The starting design is an antibody Fv, a heavy-chain and a light-chain variable domain, modelled against an Ltp family lipoprotein from Lactococcus lactis subsp. cremoris, or possibly one domain of it. Every structure and binding outcome here is computed, not measured. Residues are numbered sequentially along each chain, not by an antibody numbering scheme.

Target: MDGLTGNSLAQTKTAISYLYTGHMSKQGLYDQLTSEYGSQMTVDEANNAINRIDPLVNWNNLAILSAKSYRETGNLTGQALIDQLTSEYGSRFTPEQAQYGVLHIDDEVKSSAIWN

Starting design: VH: DVQLQESGPSLVKPSQTLSLTCSVTGDSITNGLSSWIRKFPGNRLEYMGFVKRFGLTYYNPSLKSRISITRDTSKNQYYLDLNSVTTEDTATYYCANNLLAYWGQGTLVTVSA VL: DIVLTQSPATLSVTPGNSVSLSCRASQSVKGFLHWYQQKSHESPRLLIKYASNSVSGIPSRFSGSGSGTDFTLSINSVETEDFGMYFCQQDKSRPATFGGGTKLEIK

In silico complex, binder last:
């Protein structure tokens, strides 16, 4: 976030807030940032905000946090949990991230672990 | 137990907006997808769209800009608005949530002059 | 849109016999295929999620199999309460779509 000012800073903060509160995948975050009910960012604005944080975000750990949530609230395990994590109607993680999230589902992951 | 109940008018005139409410008890609408589905005469089901926890929406392209799905988390309700209806919009409308695991009883909406 | 084709359209069966209902997708849906029952004047009821995963409260005589494009719902020893409509539904690709249904009726 260093060196950001004005709209760019606010947009990047918004993206980060969604990661902490929603444990979103990269694609899920893009969807939220561009949505009518979300931040209503343009395609360019959303991509810019995501590109600033993308190398700093641990998307695998977000997949762990999402997997834990689905297991707790939806009683999902195994392949069904991977499917929900990747689903167009679910979290939209990559298959690799979803597999990682399920494999490591019992790992202790603190909120600060969303960063590399 | 999670329960969903649709409410709204059963008769709507062509060109008007169809507006329905889904009232949810036993779970918060912020805990998943809040969806609308309709069943046409002849048993054809159509997924209409959803609204998610933070307000993200998805609408079936077949409905384009005619559809709006909104929510009021303080009332634990979500809503369907379908603009510019025609007789082809006559259907039973269902609300459903959480991977379509819980459905309302459905409400028949007839579009007729 | 992914088209789900269910067969047969109508299946007549004597209670106690077992049946299989088919759902075929126009392109792969992997395991993103779900089965619903809808009895007359009722809302749909989820029977099977993600092709083969059981749903709490659903009798064990219902089971699902398949992946990709070909899916089967099996009902072992049909009971009189099982008669009604059965729908498959995919959510692999947007929009989510439903099959045309199979009517299970008494022979």
């Amino acid at each position: 976030m260093d060196g950001l000012t004005g709209n760019s800073l606010a947009q990047t903060k918004t993206a980060i807030s969604y990661l902490y509160t929603g444990h979103m995948s990269k694609q899920g975050l893009y969807d939220q940032l561009t949505s009518e009910y979300g931040s209503q960012m343009t395609v360019d604005e959303a991509n810019n905000a995501i590109n600033r944080i993308d190398p700093l975000v641990n998307w695998n750990n977000l997949a762990i946090l999402s997997a834990k949530s689905y297991r707790e609230t939806g009683n999902l395990t195994g392949q069904a949990l991977i499917d929900q994590l990747t689903s167009e109607y679910g979290s939209r993680f990559t298959p690799e991230q979803a597999q990682y999230g399920v494999l490591h589902i019992d790992d202790e992951v603190k909120s600060s672990a969303i960063w590399n | 137990d999670v329960q969903l109940q649709e409410s709204g008018p059963s008769l709507v005139k062509p060109s008007q907006t169809l507006s329905l409410t889904c009232s949810v008890t036993g779970d918060s609408i912020t805990n998943g997808l809040s969806s609308w589905i309709r069943k046409f005469p002849g048993n054809r089901l159509e997924y209409m769209g959803f609204v998610k926890r933070f307000g993200l929406t998805y609408y079936n392209p077949s409905l384009k800009s005619r559809i709006s799905i909104t929510r009021d988390t303080s009332k634990n309700q979500y809503y369907l608005d379908l603009n510019s209806v025609t007789t082809e919009d006559t259907a039973t409308y269902y609300c459903a949530n959480n991977l379509l695991a819980y459905w309302g009883q459905g409400t028949l909406v007839t579009v007729s002059a | 849109d992914i088209v789900l084709t269910q067969s047969p359209a109508t299946l007549s069966v004597t209670p106690g016999n077992s049946v299989s209902l088919s759902c075929r997708a126009s392109q792969s849906v992997k395991g993103f295929l779900h089965w619903y029952q809808q009895k007359s004047h009722e809302s749909p009821r989820l029977l099977i999620k993600y092709a083969s995963n059981s749903v709490s409260g659903i009798p064990s005589r219902f089971s699902g199999s398949g992946s990709g494009t070909d899916f089967t719902l099996s009902i072992n020893s049909v009971e009189t309460e099982d008669f009604g409509m059965y729908f498959c539904q995919q959510d692999k690709s947007r929009p989510a779509t439903f099959g045309g249904g199979t009517k299970l009726e008494i022979k």

The Fv gathers around Tyr89, in a target loop. Heavy-chain Leu33, Tyr47 and Phe50 and light-chain Asp91, Arg94 and Ala96 all pack against it. Light-chain Arg94 and Ala96 and heavy-chain Lys52 also hydrogen-bond to target Glu88, Tyr89 and Gly90, respectively. On one side, CDR-H2 lies across the target surface formed by Tyr18 to Met24, Asp31, Gln32 and Tyr37. On the other, light-chain Phe32 and Tyr50 and heavy-chain Leu99 meet the target helix carrying Ala80, Asp83 and Gln84. This design is the current lead until a variant outranks it.

Round 1 combines heavy-chain p.Leu33Ile+p.Arg53Asn+p.Phe54Leu with light-chain p.Ser93Thr. Heavy-chain Leu33 packs on target Tyr89, which light-chain Ser93 only grazes. In CDR-H2, Arg53 brushes target Thr21, while Phe54 covers target Tyr18, Thr21, Gly22 and Met24 and hydrogen-bonds through its backbone to Gln32. The sequence containing these substitutions is predicted to bind far more loosely. No reliable pose emerges. Losing the broad phenyl ring or moving a branch point beside target Tyr89 could each spoil the fit, but the effects cannot be separated.

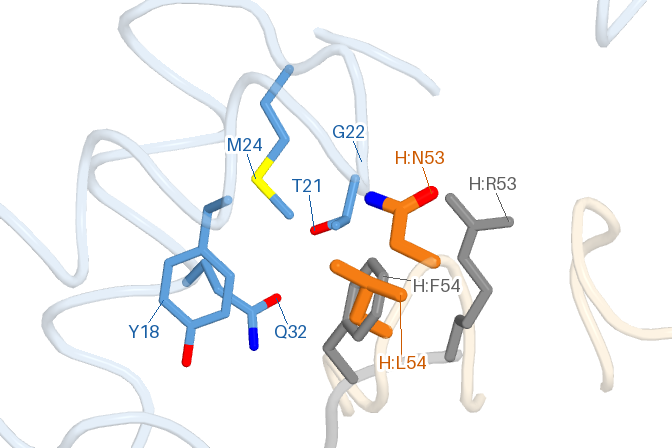
Heavy-chain p.Arg53Asn+p.Phe54Leu near target Tyr18, Thr21, Gly22, Met24 and Gln32, with old side chains gray, new ones orange and target residues blue. The close-ups each come from a single predicted structure, whose polar contacts are dashed; a bond that most other predictions lack is treated as absent in the text.

Round 2 joins heavy-chain p.Phe50Leu to light-chain p.Lys49Tyr+p.Asp91Ser+p.Ser93Gly. Heavy-chain Phe50 and light-chain Asp91 pack on target Tyr89, with light-chain Ser93 at its fringe. Light-chain Lys49, a framework residue, lightly touches target Gly74 and Leu76. Predicted target engagement is greatly reduced, and the model cannot place the Fv with confidence. Shrinking several neighbours of target Tyr89 at once may leave its ring poorly enclosed, though the bulky framework tyrosine could also contribute.

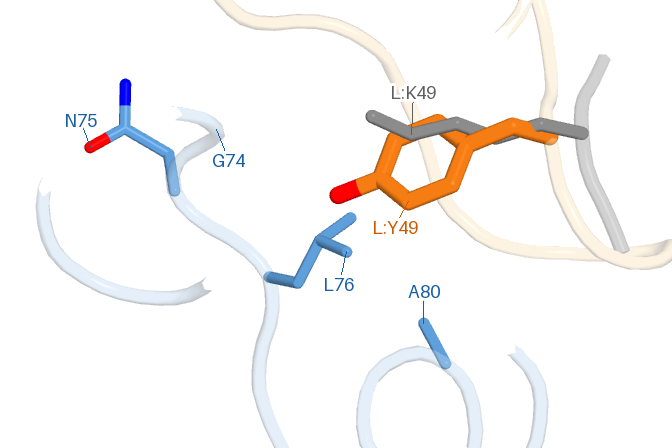
Light-chain p.Lys49Tyr beside target Gly74, Asn75, Leu76 and Ala80.

Round 3 tests heavy-chain p.Arg53Gln alone, at the CDR-H2 position that brushes target Thr21. On this prediction, the substitution would make binding about the same, and the current lead stays. The glutamine skims target Thr21 and Gly22, while light-chain Tyr50 and Asn53 pick up packing on target Gln84 and Ala80, respectively. The arginine's positive charge appears dispensable at this edge.

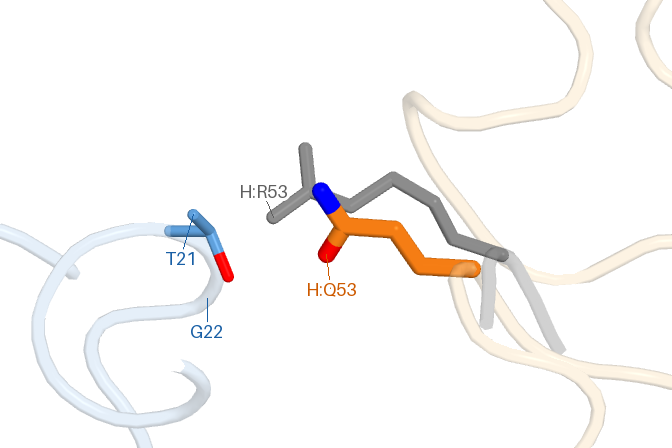
Heavy-chain p.Arg53Gln beside target Thr21 and Gly22.

Round 4 makes heavy-chain p.Tyr59Leu, replacing a CDR-H2 ring that just reaches Tyr37 in a target loop. This leaves the modelled hold on the target much as it was, and it is not kept. The leucine has no lasting target contact, which suggests that the meeting of the two tyrosines contributes little.

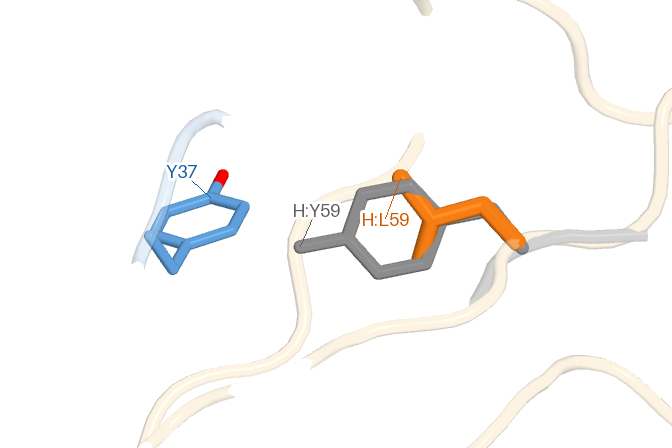
Heavy-chain p.Tyr59Leu near target Tyr37.

Round 5 makes heavy-chain p.Tyr58Val next door, where the tyrosine grazes target Tyr89. The sequence containing it is expected to bind about as tightly as the current lead, which remains in place. The short valine loses the contact. Apparently not every residue near target Tyr89 is needed to enclose it.

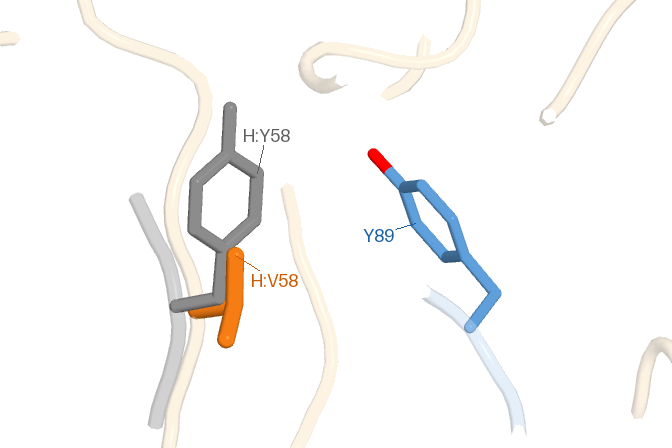
Heavy-chain p.Tyr58Val near target Tyr89.

Round 6 pairs heavy-chain p.Leu33Ile with light-chain p.Asn53Glu+p.Asp91Asn. Heavy-chain Leu33 and light-chain Asp91 both press against target Tyr89, and light-chain Asn53 in CDR-L2 lightly meets target Ala80. Computed engagement falls sharply, with no dependable pose. Both heavy-chain Leu33 and light-chain Asp91 have changed in earlier collapses, hinting that even conservative swaps around target Tyr89 are costly. Neither is isolated, however, and the new glutamate adds negative charge near a target helix that bears Asp83.

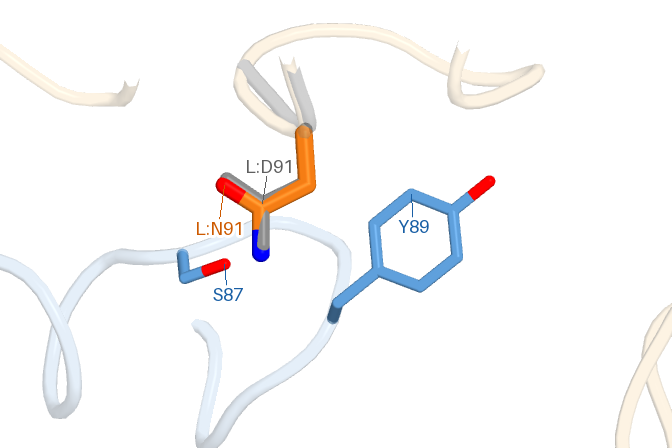
Light-chain p.Asp91Asn by target Ser87 and Tyr89, with the variant laid onto the earlier design's pose.

Round 7 tests light-chain p.Tyr50Val. This CDR-L2 tyrosine lies on target Ala80 and Asp83 and hydrogen-bonds to Gln84. On this prediction, the substitution would make binding far weaker. The complex no longer settles into a trustworthy arrangement, and here a single substitution is responsible. Valine probably fails because it can neither span the helix face nor supply a hydrogen bond.

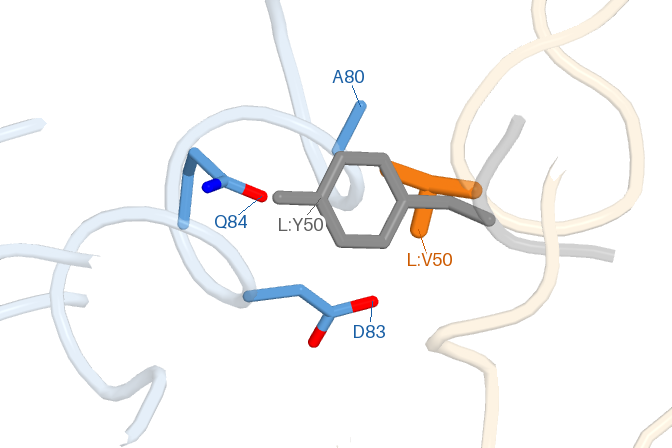
Light-chain p.Tyr50Val against target Ala80, Asp83 and Gln84.

Round 8 introduces heavy-chain p.Arg53Gln+p.Thr57Val+p.Asn98Thr+p.Leu99Phe. In CDR-H2, Arg53 brushes target Thr21 and Thr57 packs on target Tyr37. In CDR-H3, Asn98 has no steady target contact and Leu99 rests on target Gln84. The set leaves the predicted hold tighter, and all four substitutions enter the current lead. Heavy-chain Phe99 keeps target Gln84 and extends to Tyr70 and Gly74 on another helix, while light-chain Tyr50 adds packing on target Gln84. Heavy-chain Val57 stays on target Tyr37, Gln53 remains peripheral and Thr98 still makes no steady contact. A ring bridging two helices is a plausible source of the gain, although this round does not isolate it.

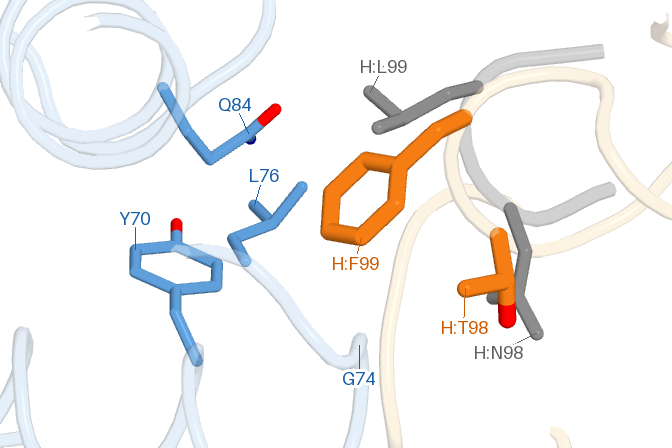
Heavy-chain p.Asn98Thr+p.Leu99Phe near target Tyr70, Gly74, Leu76 and Gln84.

Round 9 makes heavy-chain p.Leu100Lys, at a CDR-H3 position with no consistent target contact. The sequence containing it is predicted to bind more tightly and becomes the current lead. The lysine only just reaches target Thr73, and heavy-chain Tyr59 loses packing on target Tyr37, so the contacts hardly explain the gain. A flexible polar side chain may suit this margin better than a hydrophobic one.

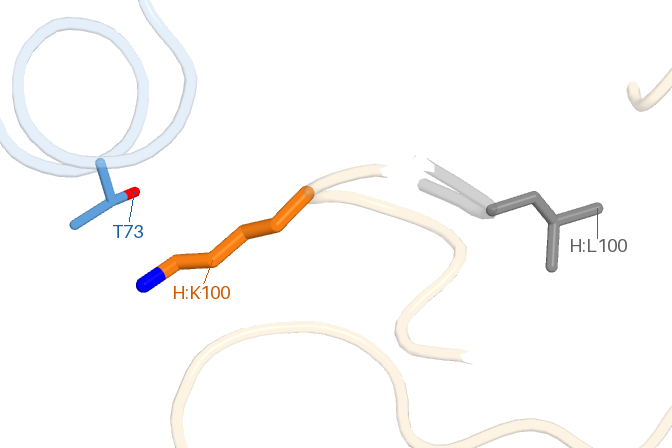
Heavy-chain p.Leu100Lys near target Thr73, with the old binder laid onto the new pose.

Round 10 combines heavy-chain p.Phe99Ala with light-chain p.Phe32Tyr+p.Ser93Ala. In the current lead, heavy-chain Phe99 packs on target Tyr70, Thr73, Gly74 and Gln84. Light-chain Phe32 in CDR-L1 packs on target Asp83 and Ser87, and light-chain Ser93 grazes target Tyr89. Modelled engagement is greatly reduced, and no convincing pose is found. Cutting the CDR-H3 ring back to a methyl group likely leaves a gap, but the added hydroxyl in CDR-L1 might also crowd the target.

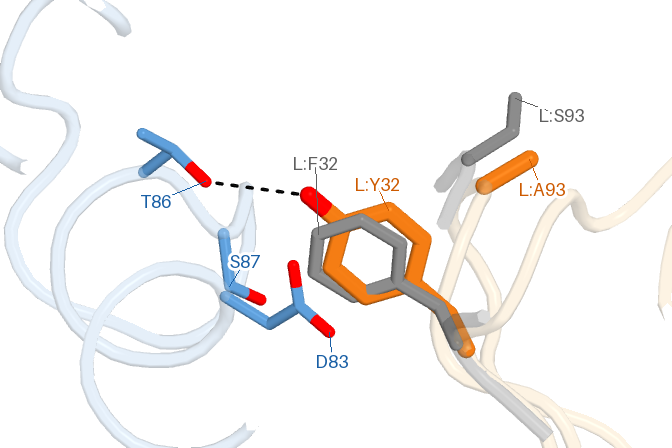
Light-chain p.Phe32Tyr+p.Ser93Ala near target Asp83, Thr86 and Ser87.

Round 11 pairs heavy-chain p.Ala101Gly in CDR-H3 with light-chain p.Val29Ile in CDR-L1. Neither original residue touches the target steadily. On this prediction, the pair would make binding stronger, and both are carried forward. The new residues also stay off the target, but light-chain Tyr50 now packs on target Leu76 as well. The effect is presumably indirect, perhaps through backbone freedom from glycine or fuller internal packing from isoleucine.

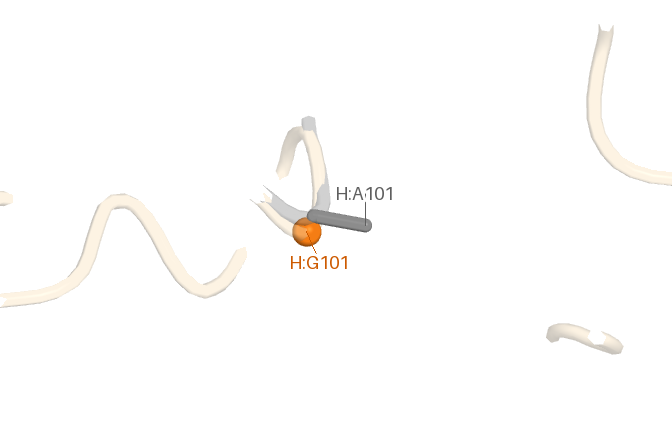
Heavy-chain p.Ala101Gly, with no target residue close enough to be drawn.

Round 12 tests light-chain p.Ser93Tyr, at the CDR-L3 position on the fringe of target Tyr89. It leaves the computed hold about as it was, and the serine stays. Despite its size, the new tyrosine only grazes the same target residue, suggesting that extra bulk here finds little surface to use.

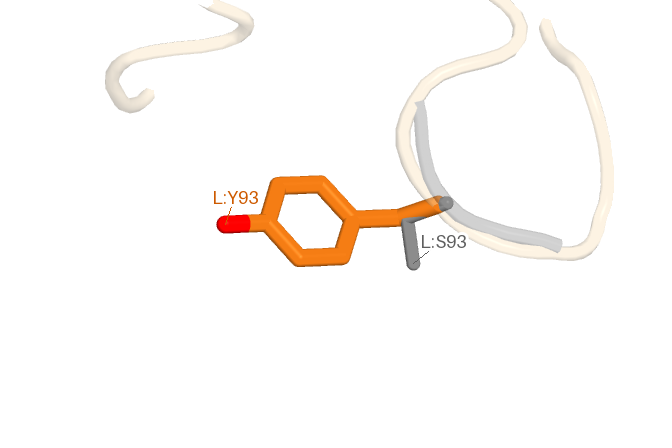
Light-chain p.Ser93Tyr, with no target residue near enough to appear.

Round 13 makes heavy-chain p.Phe99Asp, replacing the ring that lies on target Tyr70, Thr73, Gly74 and Gln84. The sequence containing it is predicted to bind more loosely and is set aside. The aspartate makes only glancing contact with target Tyr70, Gln84 and Tyr89, and a new hydrogen bond from light-chain Lys49 to target Gln84 does not compensate. This single substitution shows that the position matters. A short carboxylate probably fills the space poorly and is costly to shield from water.

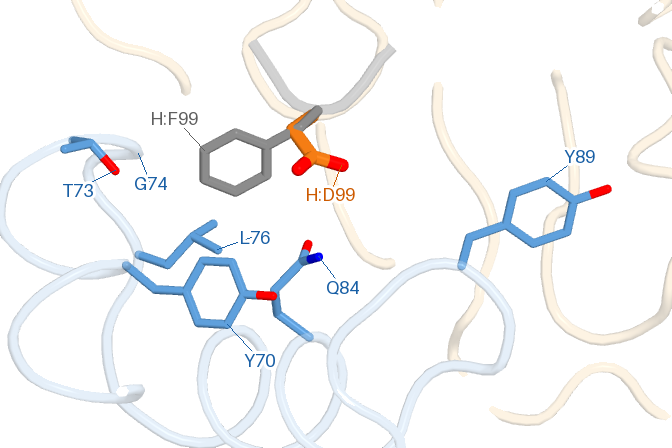
Heavy-chain p.Phe99Asp among target Tyr70, Thr73, Gly74, Leu76, Gln84 and Tyr89.

Round 14 introduces heavy-chain p.Val57Ile+p.Phe99Leu+p.Lys100Leu. Val57 packs on target Tyr37, Phe99 spans target Tyr70, Thr73, Gly74 and Gln84, and Lys100 brushes target Thr73. Predicted engagement is reduced, so the current lead stands. Heavy-chain Ile57 retains target Tyr37. Heavy-chain Leu99 holds target Tyr70 and Gln84 but gives up Thr73 and Gly74, which heavy-chain Leu100 merely skims. The result fits a preference for a ring followed by a polar residue in CDR-H3, though the loss cannot be divided among the substitutions.

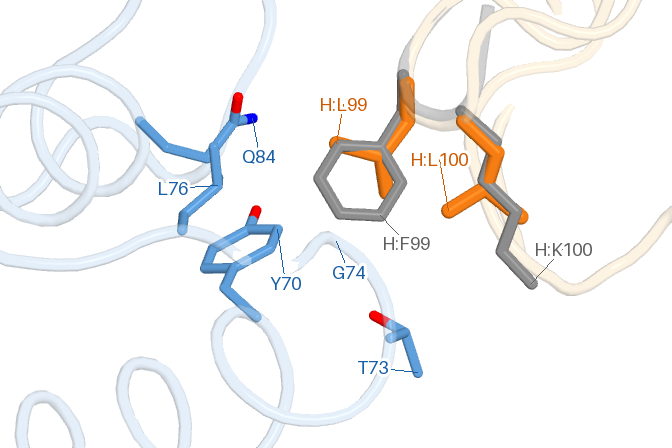
Heavy-chain p.Phe99Leu+p.Lys100Leu near target Tyr70, Thr73, Gly74, Leu76 and Gln84.

Round 15 combines heavy-chain p.Tyr59His+p.Lys100Gln with light-chain p.Ser93Pro. In the current lead, heavy-chain Tyr59 packs on target Tyr37, heavy-chain Lys100 brushes target Thr73 and light-chain Ser93 grazes target Tyr89. On this prediction, the set would make binding stronger, and all three are kept. Heavy-chain Gln100 hydrogen-bonds to the backbone of target Thr73, while light-chain Asn53 gains a hydrogen bond to the backbone of target Asn75 and packs on Leu76. Heavy-chain His59 and light-chain Pro93 have no steady target contact. The new hydrogen bonds may explain the gain, and proline may stiffen CDR-L3, but no substitution can be credited alone.

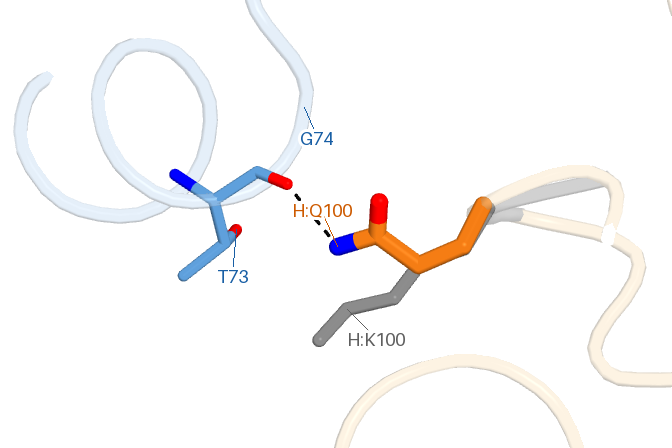
Heavy-chain p.Lys100Gln beside target Thr73 and Gly74.

The round 15 variant is the best design overall, with a confidently modelled interface and far better predicted binding than the start. It carries heavy-chain p.Arg53Gln+p.Thr57Val+p.Tyr59His+p.Asn98Thr+p.Leu99Phe+p.Leu100Gln+p.Ala101Gly and light-chain p.Val29Ile+p.Ser93Pro.

Final design: VH: DVQLQESGPSLVKPSQTLSLTCSVTGDSITNGLSSWIRKFPGNRLEYMGFVKQFGLVYHNPSLKSRISITRDTSKNQYYLDLNSVTTEDTATYYCANTFQGYWGQGTLVTVSA VL: DIVLTQSPATLSVTPGNSVSLSCRASQSIKGFLHWYQQKSHESPRLLIKYASNSVSGIPSRFSGSGSGTDFTLSINSVETEDFGMYFCQQDKPRPATFGGGTKLEIK

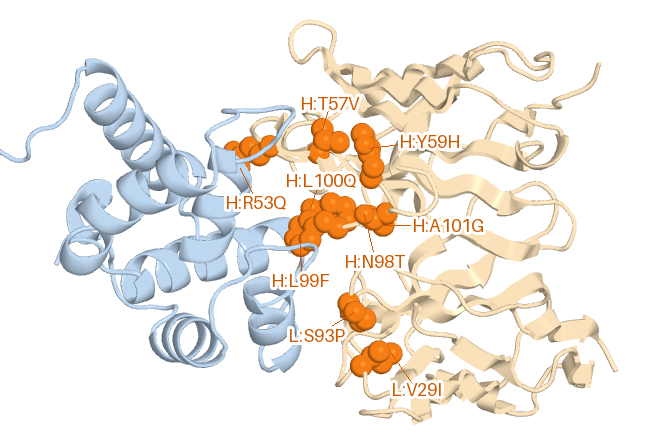
The whole final complex, with the target pale blue, the binder pale orange and side chains that differ from the start as orange spheres.

The predictions favor keeping the enclosure around target Tyr89 intact: heavy-chain Leu33, Tyr47 and Phe50 and light-chain Asp91, Arg94 and Ala96, with heavy-chain Lys52 bonding to the backbone of target Gly90. They also favor retaining the rings of heavy-chain Phe54 and light-chain Phe32. The evidence for these positions comes only from persistent contacts and combined substitutions.

The clearest preferences lie around target Gln84. Light-chain position 50 favors tyrosine, which both packs and hydrogen-bonds, and heavy-chain position 99 favors phenylalanine, which reaches across to target Tyr70, Thr73 and Gly74. Heavy-chain position 100 does better with a long polar side chain, such as lysine or glutamine, than with leucine. Heavy-chain positions 53, 58 and 59 and light-chain position 93 tolerate the single substitutions tried. The predictions argue against trading the central aromatic rings for small or acidic side chains, and against reshaping the residues that pack closely on target Tyr89.